Q: The target is a transcription regulator AsnC/Lrp ligand binding domain-containing protein from Bacillales.

Target sequence: MYNLQAMDESGTIEGYTVKINRAKAGYKLLAFVLVVIDRTEQIPAFRAFVSDCAEVLECHHLAGEYDYLLKVLVEDTGELEKFLSHTLKSVPGVIRSNTMISLSSLKEKWNR

Starting minibinder: DSERQDRIDTSLNIIRILMTALKQLNAEREAEEDDEEDEEEYEEQEEELMEYLEEAMERLREILAQ

Modelled complex:
Amino acid sequence: MYNLQAMDESGTIEGYTVKINRAKAGYKLLAFVLVVIDRTEQIPAFRAFVSDCAEVLECHHLAGEYDYLLKVLVEDTGELEKFLSHTLKSVPGVIRSNTMISLSSLKEKWNR
Amino acid sequence: DSERQDRIDTSLNIIRILMTALKQLNAEREAEEDDEEDEEEYEEQEEELMEYLEEAMERLREILAQ
Repeated sequence: MYNLQAMDESGTIEGYTVKINRAKAGYKLLAFVLVVIDRTEQIPAFRAFVSDCAEVLECHHLAGEYDYLLKVLVEDTGELEKFLSHTLKSVPGVIRSNTMISLSSLKEKWNR
Repeated sequence: DSERQDRIDTSLNIIRILMTALKQLNAEREAEEDDEEDEEEYEEQEEELMEYLEEAMERLREILAQ
């Protein structure tokens, strides 16, 4: 018999989550936002923003043309507009972003 | 008034993204040679995109009226 408490205490299990039906929870719009940060000293403020922002489900640091990829979940296009033009734009150092709206999610894998 | 212009630009970009998605969906629907996908799925996706587009257009009208 495996002991889940021992695995959790050893750090083998890093956390627990649930998969939520977005439509039933009232979240209907999933978007991916690529972000460029102007200067290295602005990264701590950006990371703090991401940590505190409920709309942001994931943030990935990239090697390439963009610096970060955000997975953003909002209720509708009005909330997406607010996120892009106000919430994200107010973050110091965000000088460019590019938004894509997810039409469907064909495959997701949780444990990597 | 740069904040208002940013909101207008963002709303227009969202509308453009949705219009592009509708065009792509329609092209995929028309190009289907083997009906392995349910026509009902295309109709559901189209309805959802049209609803988003209507919301985005209304948001833009609200911003322009300010």

A: All the structures and changes in binding that follow are predictions, not measurements.

Q: The first step pairs E3Y and A21E in the binder's first helix. Glu3 grazes the target's His86, and Ala21 rests on its Leu103. What happens?

A: The pair is predicted to destabilize the complex, so the starting design stays. The variant cannot be placed reliably. A charge beside leucine may be costly, but either mutation could be responsible.

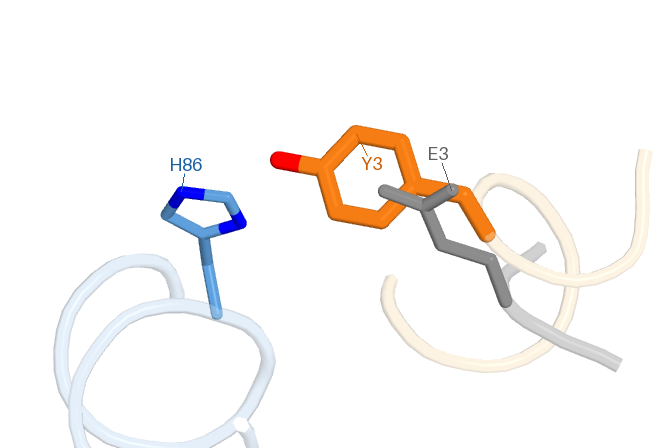
E3Y is shown near His86, with the old side chain gray, the new one orange and target residues blue. These views use one predicted model apiece and draw its polar contacts as dashes; the discussion ignores those that don't recur across predictions.

Q: What about A21Q alone, replacing the methyl group against the target's Leu103?

A: Predicted affinity falls, and the mutation is dropped. The binding pose is uncertain, but a polar amide may be a poor neighbor for leucine.

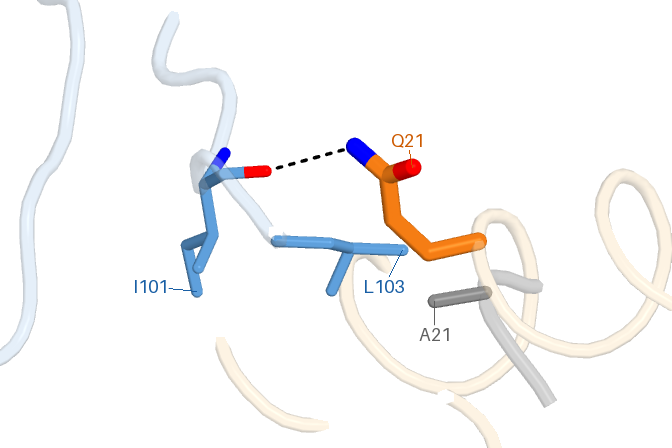
A21Q is shown with the target's Ile101 and Leu103.

Q: And E3D, shortening the acid that grazes the target's His86?

A: Predicted affinity hardly moves, so Glu3 stays. Asp3 has no lasting contact, suggesting that the original touch matters little.

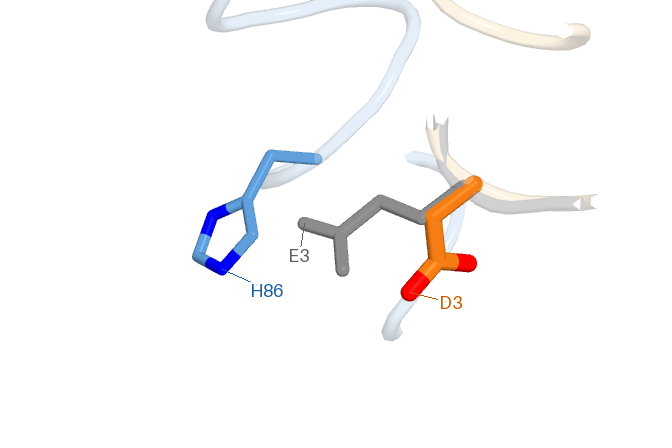
E3D is shown with the target's His86.

Q: In the binder's second helix, Glu48 brushes the target's Lys28. What does E48R do?

A: It is predicted to stabilize the complex and enters the working design. Arg48 still only brushes Lys28, so its own contacts do not explain the gain. The binder's Glu55 no longer sits close to the target's Asp76, which may ease repulsion between the acids.

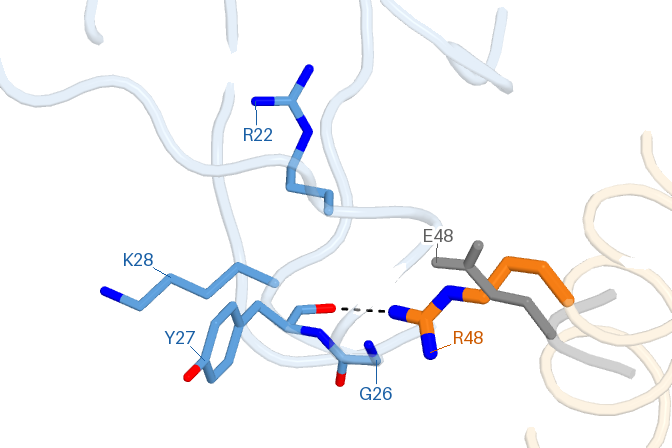
E48R is shown with the target's Arg22, Gly26, Tyr27 and Lys28.

Q: Does S11T matter, where first-helix Ser11 just reaches the target's Glu81?

A: Predicted affinity is about the same, and Ser11 stays. Threonine makes the same faint contact, so its extra methyl seems to add little. The binder's Ile14 loses contact with the target's Leu84.

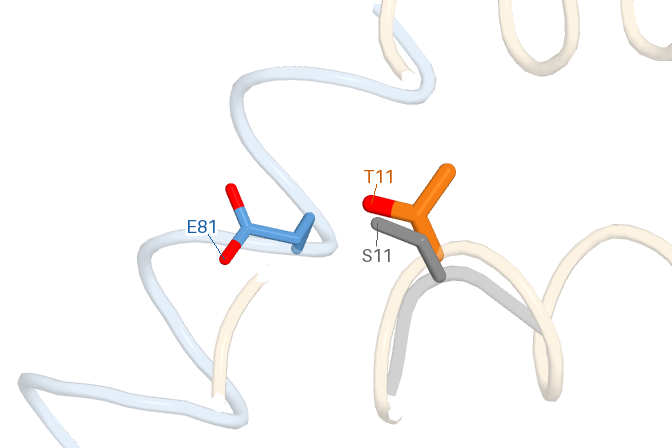
S11T is shown with the target's Glu81.

Q: Second-helix Glu55 now lightly touches the target's Asp76 and Thr77. How does E55D fare?

A: It leaves predicted affinity level and is not kept. Asp55 has the same charge and light contacts, so length appears unimportant here.

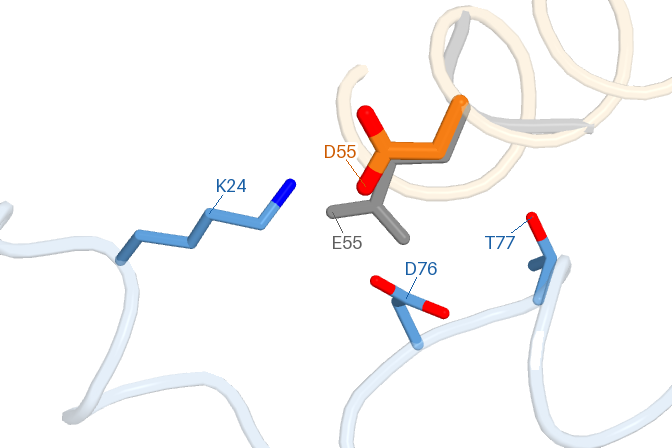
E55D is shown with the target's Lys24, Asp76 and Thr77, the old binder overlaid on the new pose.

Q: Next come T10I and E55F together. First-helix Thr10 lies against the target's Glu81, Leu84 and Ser85, while Glu55 skims its Asp76 and Thr77. What follows?

A: Predicted affinity decreases, and both are discarded. No dependable pose emerges. Each puts a larger hydrophobic group in partly polar surroundings, which may be unfavorable, but their effects cannot be separated.

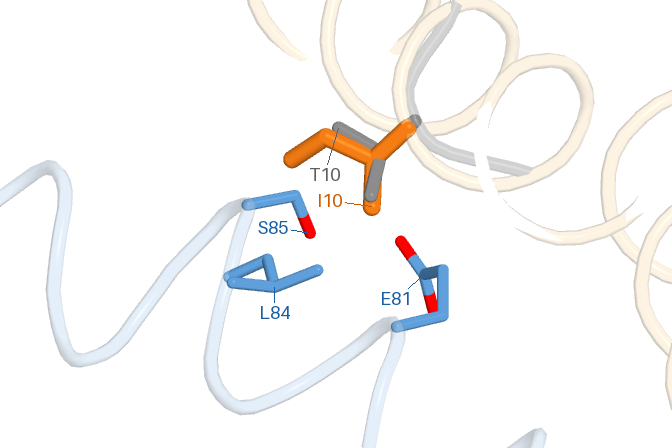
T10I is shown with the target's Glu81, Leu84 and Ser85, overlaid on the earlier pose.

Q: What about I14A? In the first helix, Ile14 nestles against the target's Thr77, Leu80 and Glu81, and in some structures Leu84.

A: Predicted affinity falls sharply, so Ile14 stays. The variant's placement is uncertain, but alanine probably leaves a gap where isoleucine covers a largely hydrophobic patch.

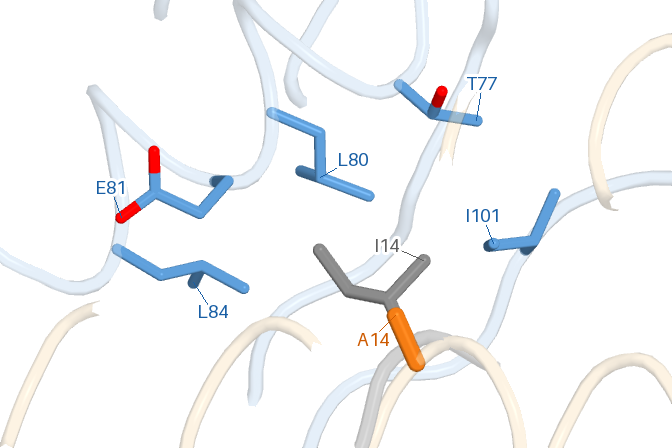
I14A is shown with the target's Thr77, Leu80, Glu81, Leu84 and Ile101, overlaid on the earlier pose.

Q: A turn further on, Ile17 lies on the target's strand residues Thr99 and Ile101. What does I17D do?

A: It is predicted to destabilize the complex and is set aside. Asp17 only grazes Thr99 and loses Ile101, likely because a short, charged side chain covers nonpolar surface poorly. The binder's Ile14 also leaves the target's Leu84, while its Ala21 regains Leu103.

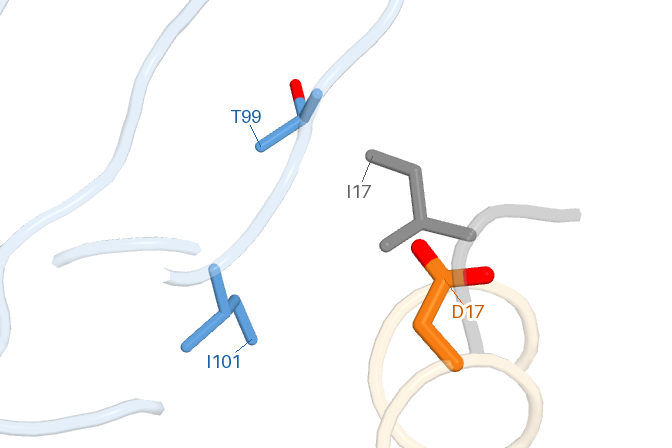
I17D is shown with the target's Thr99 and Ile101.

Q: A56S and R59H come together in the second helix. Ala56 touches the target's Thr77 and hydrogen-bonds to it through the backbone. Arg59 meets the target's Gly78 and forms a salt bridge with Glu81. What is the result?

A: Predicted affinity rises, and both join the working design. Ser56 keeps the backbone bond and adds another hydrogen bond to Thr77. His59 sits against Gly78 and Glu81, replacing the salt bridge with a hydrogen bond. Compact polar groups may suit this end of the target's helix, though neither mutation can be credited alone.

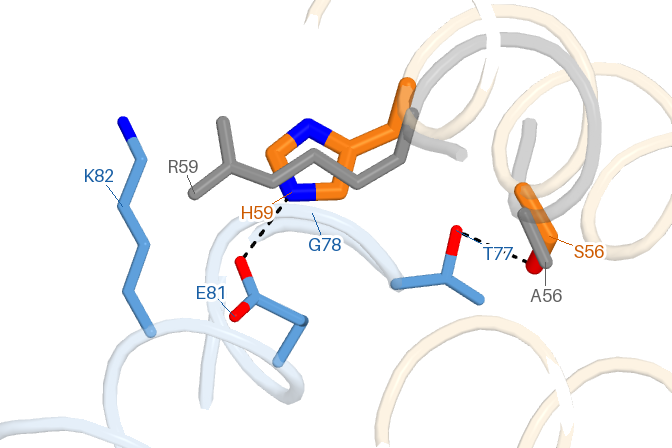
R59H and A56S are shown with the target's Thr77, Gly78, Glu81 and Lys82.

Q: And N13D, at a first-helix position with no persistent target contact?

A: There is no real change in predicted affinity, so Asn13 stays. Asp13 is also out of contact, which probably explains why the charge is tolerated.

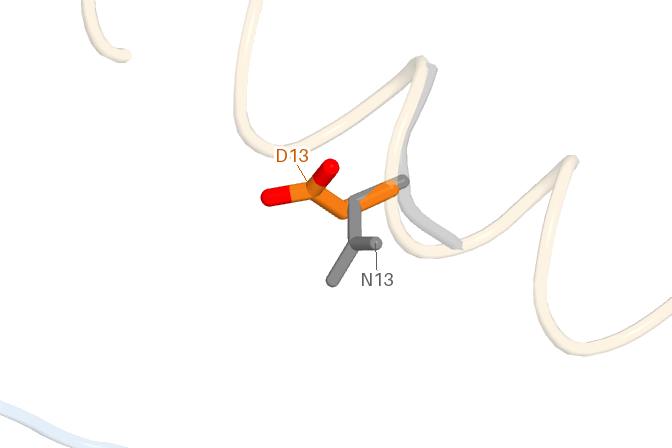
N13D is shown with no target residue close enough to draw.

Q: Early in the first helix, Asp6 forms a salt bridge with the target's Lys89. How does D6A turn out?

A: Predicted affinity holds steady, and the working design keeps Asp6. Ala6 merely brushes the target's Ser85 and Lys89. The bridge may be worth little because water competes for both charges.

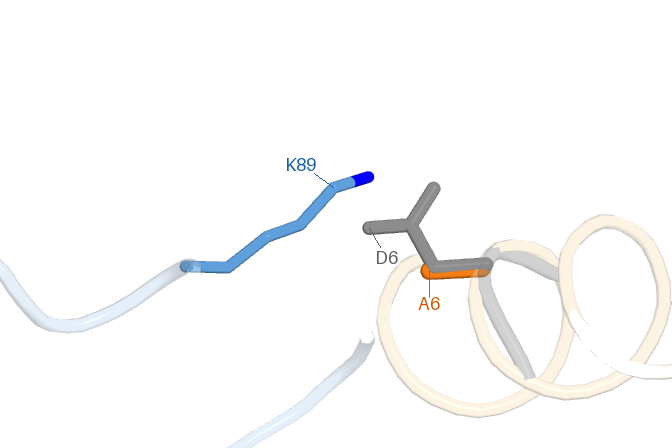
D6A is shown with the target's Lys89.

Q: What does I14Y do, where Ile14 meets the target's Thr77, Leu80 and Glu81?

A: It is predicted to destabilize the complex severely, and Ile14 stays. The pose is unreliable, but tyrosine may be too bulky. Together with the alanine result, this suggests a site that needs a close fit.

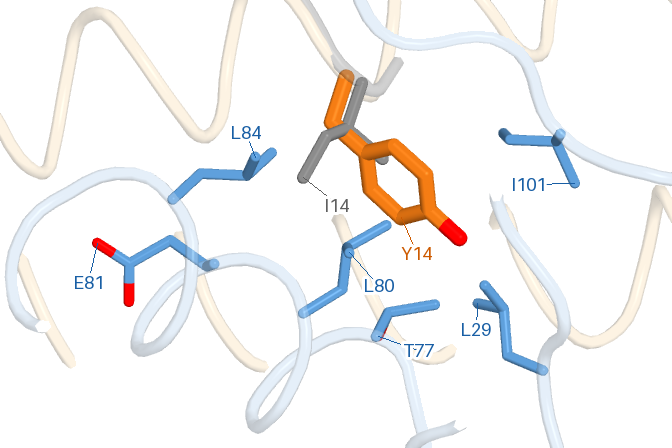
I14Y is shown with the target's Leu29, Thr77, Leu80, Glu81, Leu84 and Ile101.

Q: And A21R, at the alanine resting on the target's Leu103?

A: Predicted affinity is essentially unchanged, and the mutation is not adopted. Arg21 only skims Leu103, while the binder's Tyr52 gains contact with it and may compensate. Arginine's long chain might also hold its polar tip farther from the leucine than glutamine can.

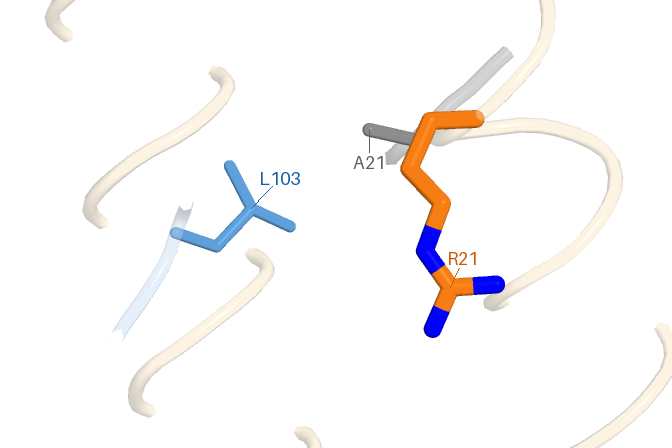
A21R is shown with the target's Leu103.

Q: In the working design, Glu55 now forms a salt bridge with the target's Lys28 and lies near its Asp76. What about E55N?

A: Predicted affinity stays about level, so Glu55 remains. Asn55 lightly touches the target's Asp76 and Thr77, and the binder's Arg48 and Glu51 settle against the target's Tyr27. Losing both an attraction and a repulsion may roughly cancel.

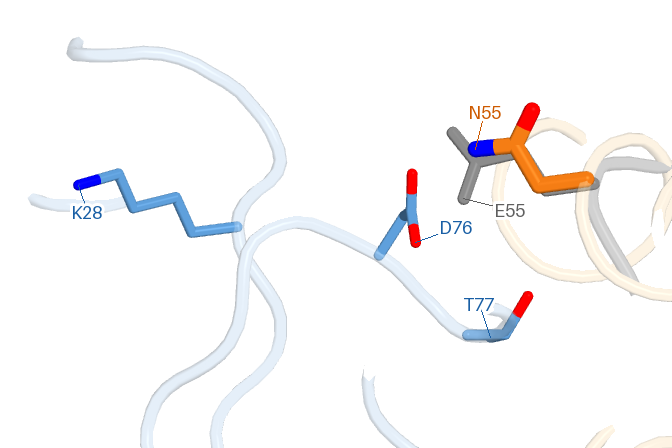
E55N is shown with the target's Lys28, Asp76 and Thr77.

Q: Second-helix Glu51 makes a glancing contact with the target's Lys28. How does E51V fare?

A: Predicted affinity increases, and Val51 enters the working design. It lies against the target's loop residue Tyr27, as do the binder's Arg48 and Tyr52, while Glu55 gains a hydrogen bond to the target's Thr77 backbone. A nonpolar side chain likely suits the aromatic ring better than an acid does.

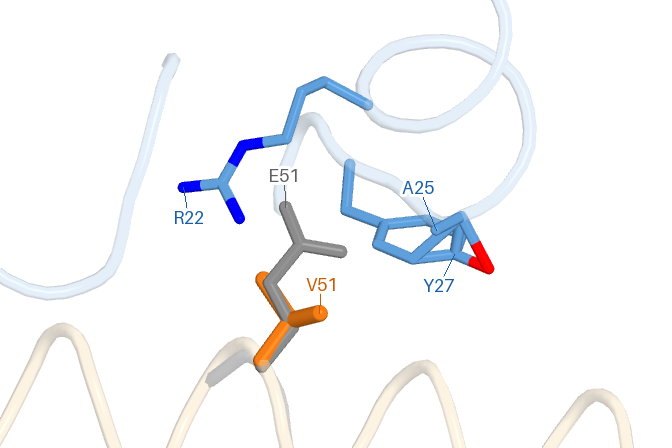
E51V is shown with the target's Arg22, Ala25 and Tyr27, the old binder overlaid on the new pose.

Q: What does A21Q do in this background, with Ala21 still on the target's Leu103?

A: Again predicted affinity falls, and Ala21 stays. Gln21 keeps the Leu103 contact, so lost contact is not the explanation. Holding an amide against a hydrophobic side chain may be the cost.

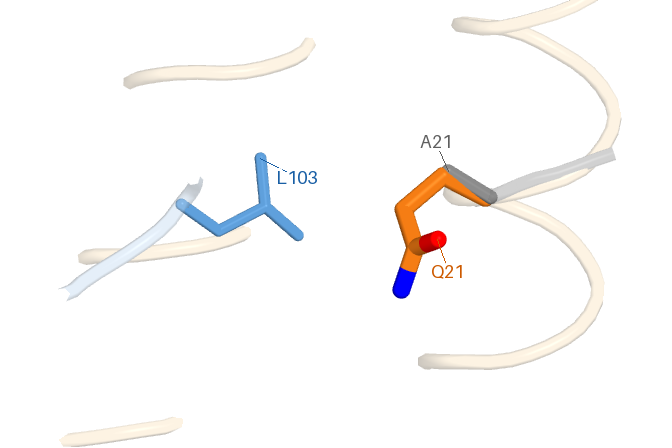
A21Q is shown with the target's Leu103.

Q: And E44N, where second-helix Glu44 just reaches the target's Tyr27?

A: It makes little difference to predicted affinity and is not kept. Asn44 has no lasting contact, and the binder's Ala21 slips off the target's Leu103. Position 44 seems peripheral.

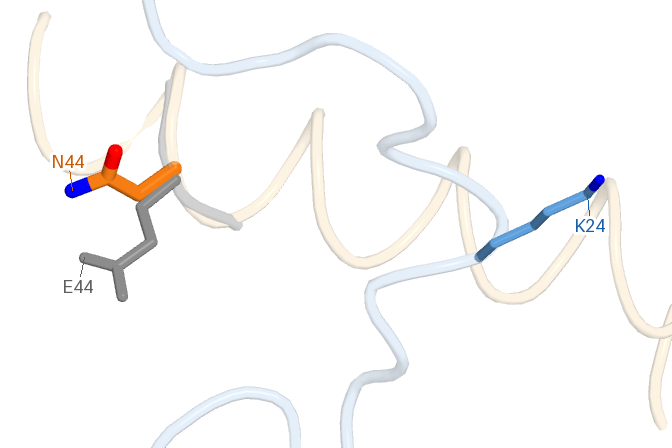
E44N is shown with the target's Lys24.

Q: What about D6A with E55Q? Asp6 pairs with the target's Lys89, and Glu55 hydrogen-bonds to its Thr77 backbone.

A: Predicted affinity is much the same, so neither is adopted. Ala6 only brushes the target's Ser85 and Lys89. Gln55 keeps the backbone bond and touches the target's Asp76, while the binder's Tyr52 loses Tyr27. Neither acid's charge appears essential.

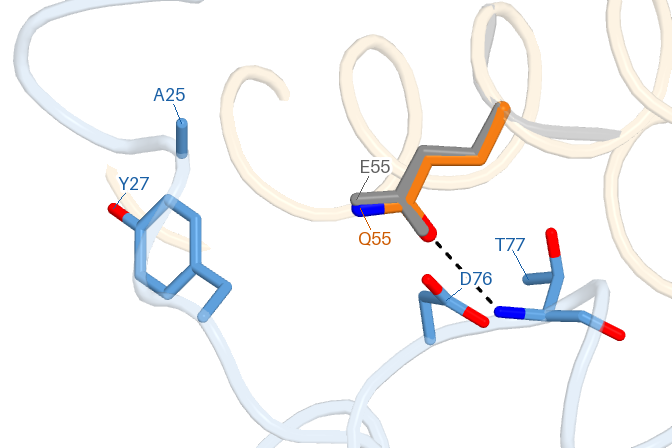
E55Q is shown with the target's Ala25, Tyr27, Asp76 and Thr77, the old binder overlaid on the new pose.

Q: Which design is best overall?

A: The one carrying E48R, E51V, A56S and R59H. Its predicted affinity is far higher than at the start, and its interface is modelled with confidence.

Final sequence: DSERQDRIDTSLNIIRILMTALKQLNAEREAEEDDEEDEEEYEEQEERLMVYLEESMEHLREILAQ

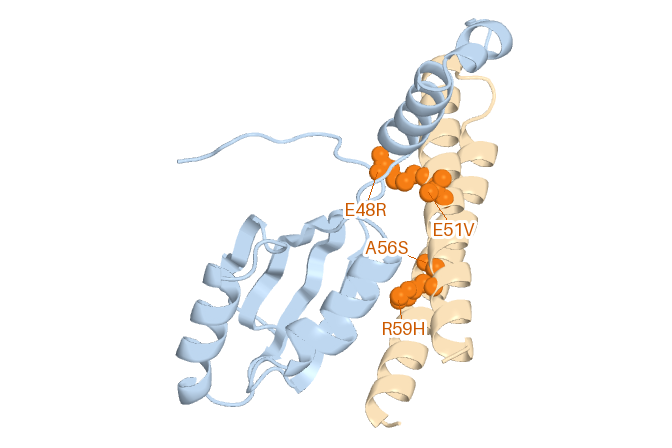
The final complex is shown with the target pale blue, the binder pale orange and the changed side chains as orange spheres.

Q: What does this target want from a binder?

A: On the first helix, the predictions favor medium-sized hydrophobic side chains: Ile14 against the target's Thr77, Leu80 and Glu81, and Ile17 on its Thr99 and Ile101. The binder's Leu18, Ala21 and Leu49 extend that nonpolar cover across the target's Ile101 and Leu103.

On the second helix, they favor nonpolar Val51 and long-chained Arg48 at the target's Tyr27. The binder's Tyr52, though never varied, spans the target's Tyr27, Leu29, Thr77 and Ile101. Ser56 and His59 are favored as a pair, hydrogen-bonding to the target's Thr77 and Glu81.

Binder positions 3, 6, 11, 13, 44 and 55 tolerate modest changes without a predicted gain. The predictions argue most strongly against shrinking Ile14 to alanine or enlarging it to tyrosine. They also disfavor aspartate at 17, glutamine at 21, and the pairs E3Y with A21E and T10I with E55F.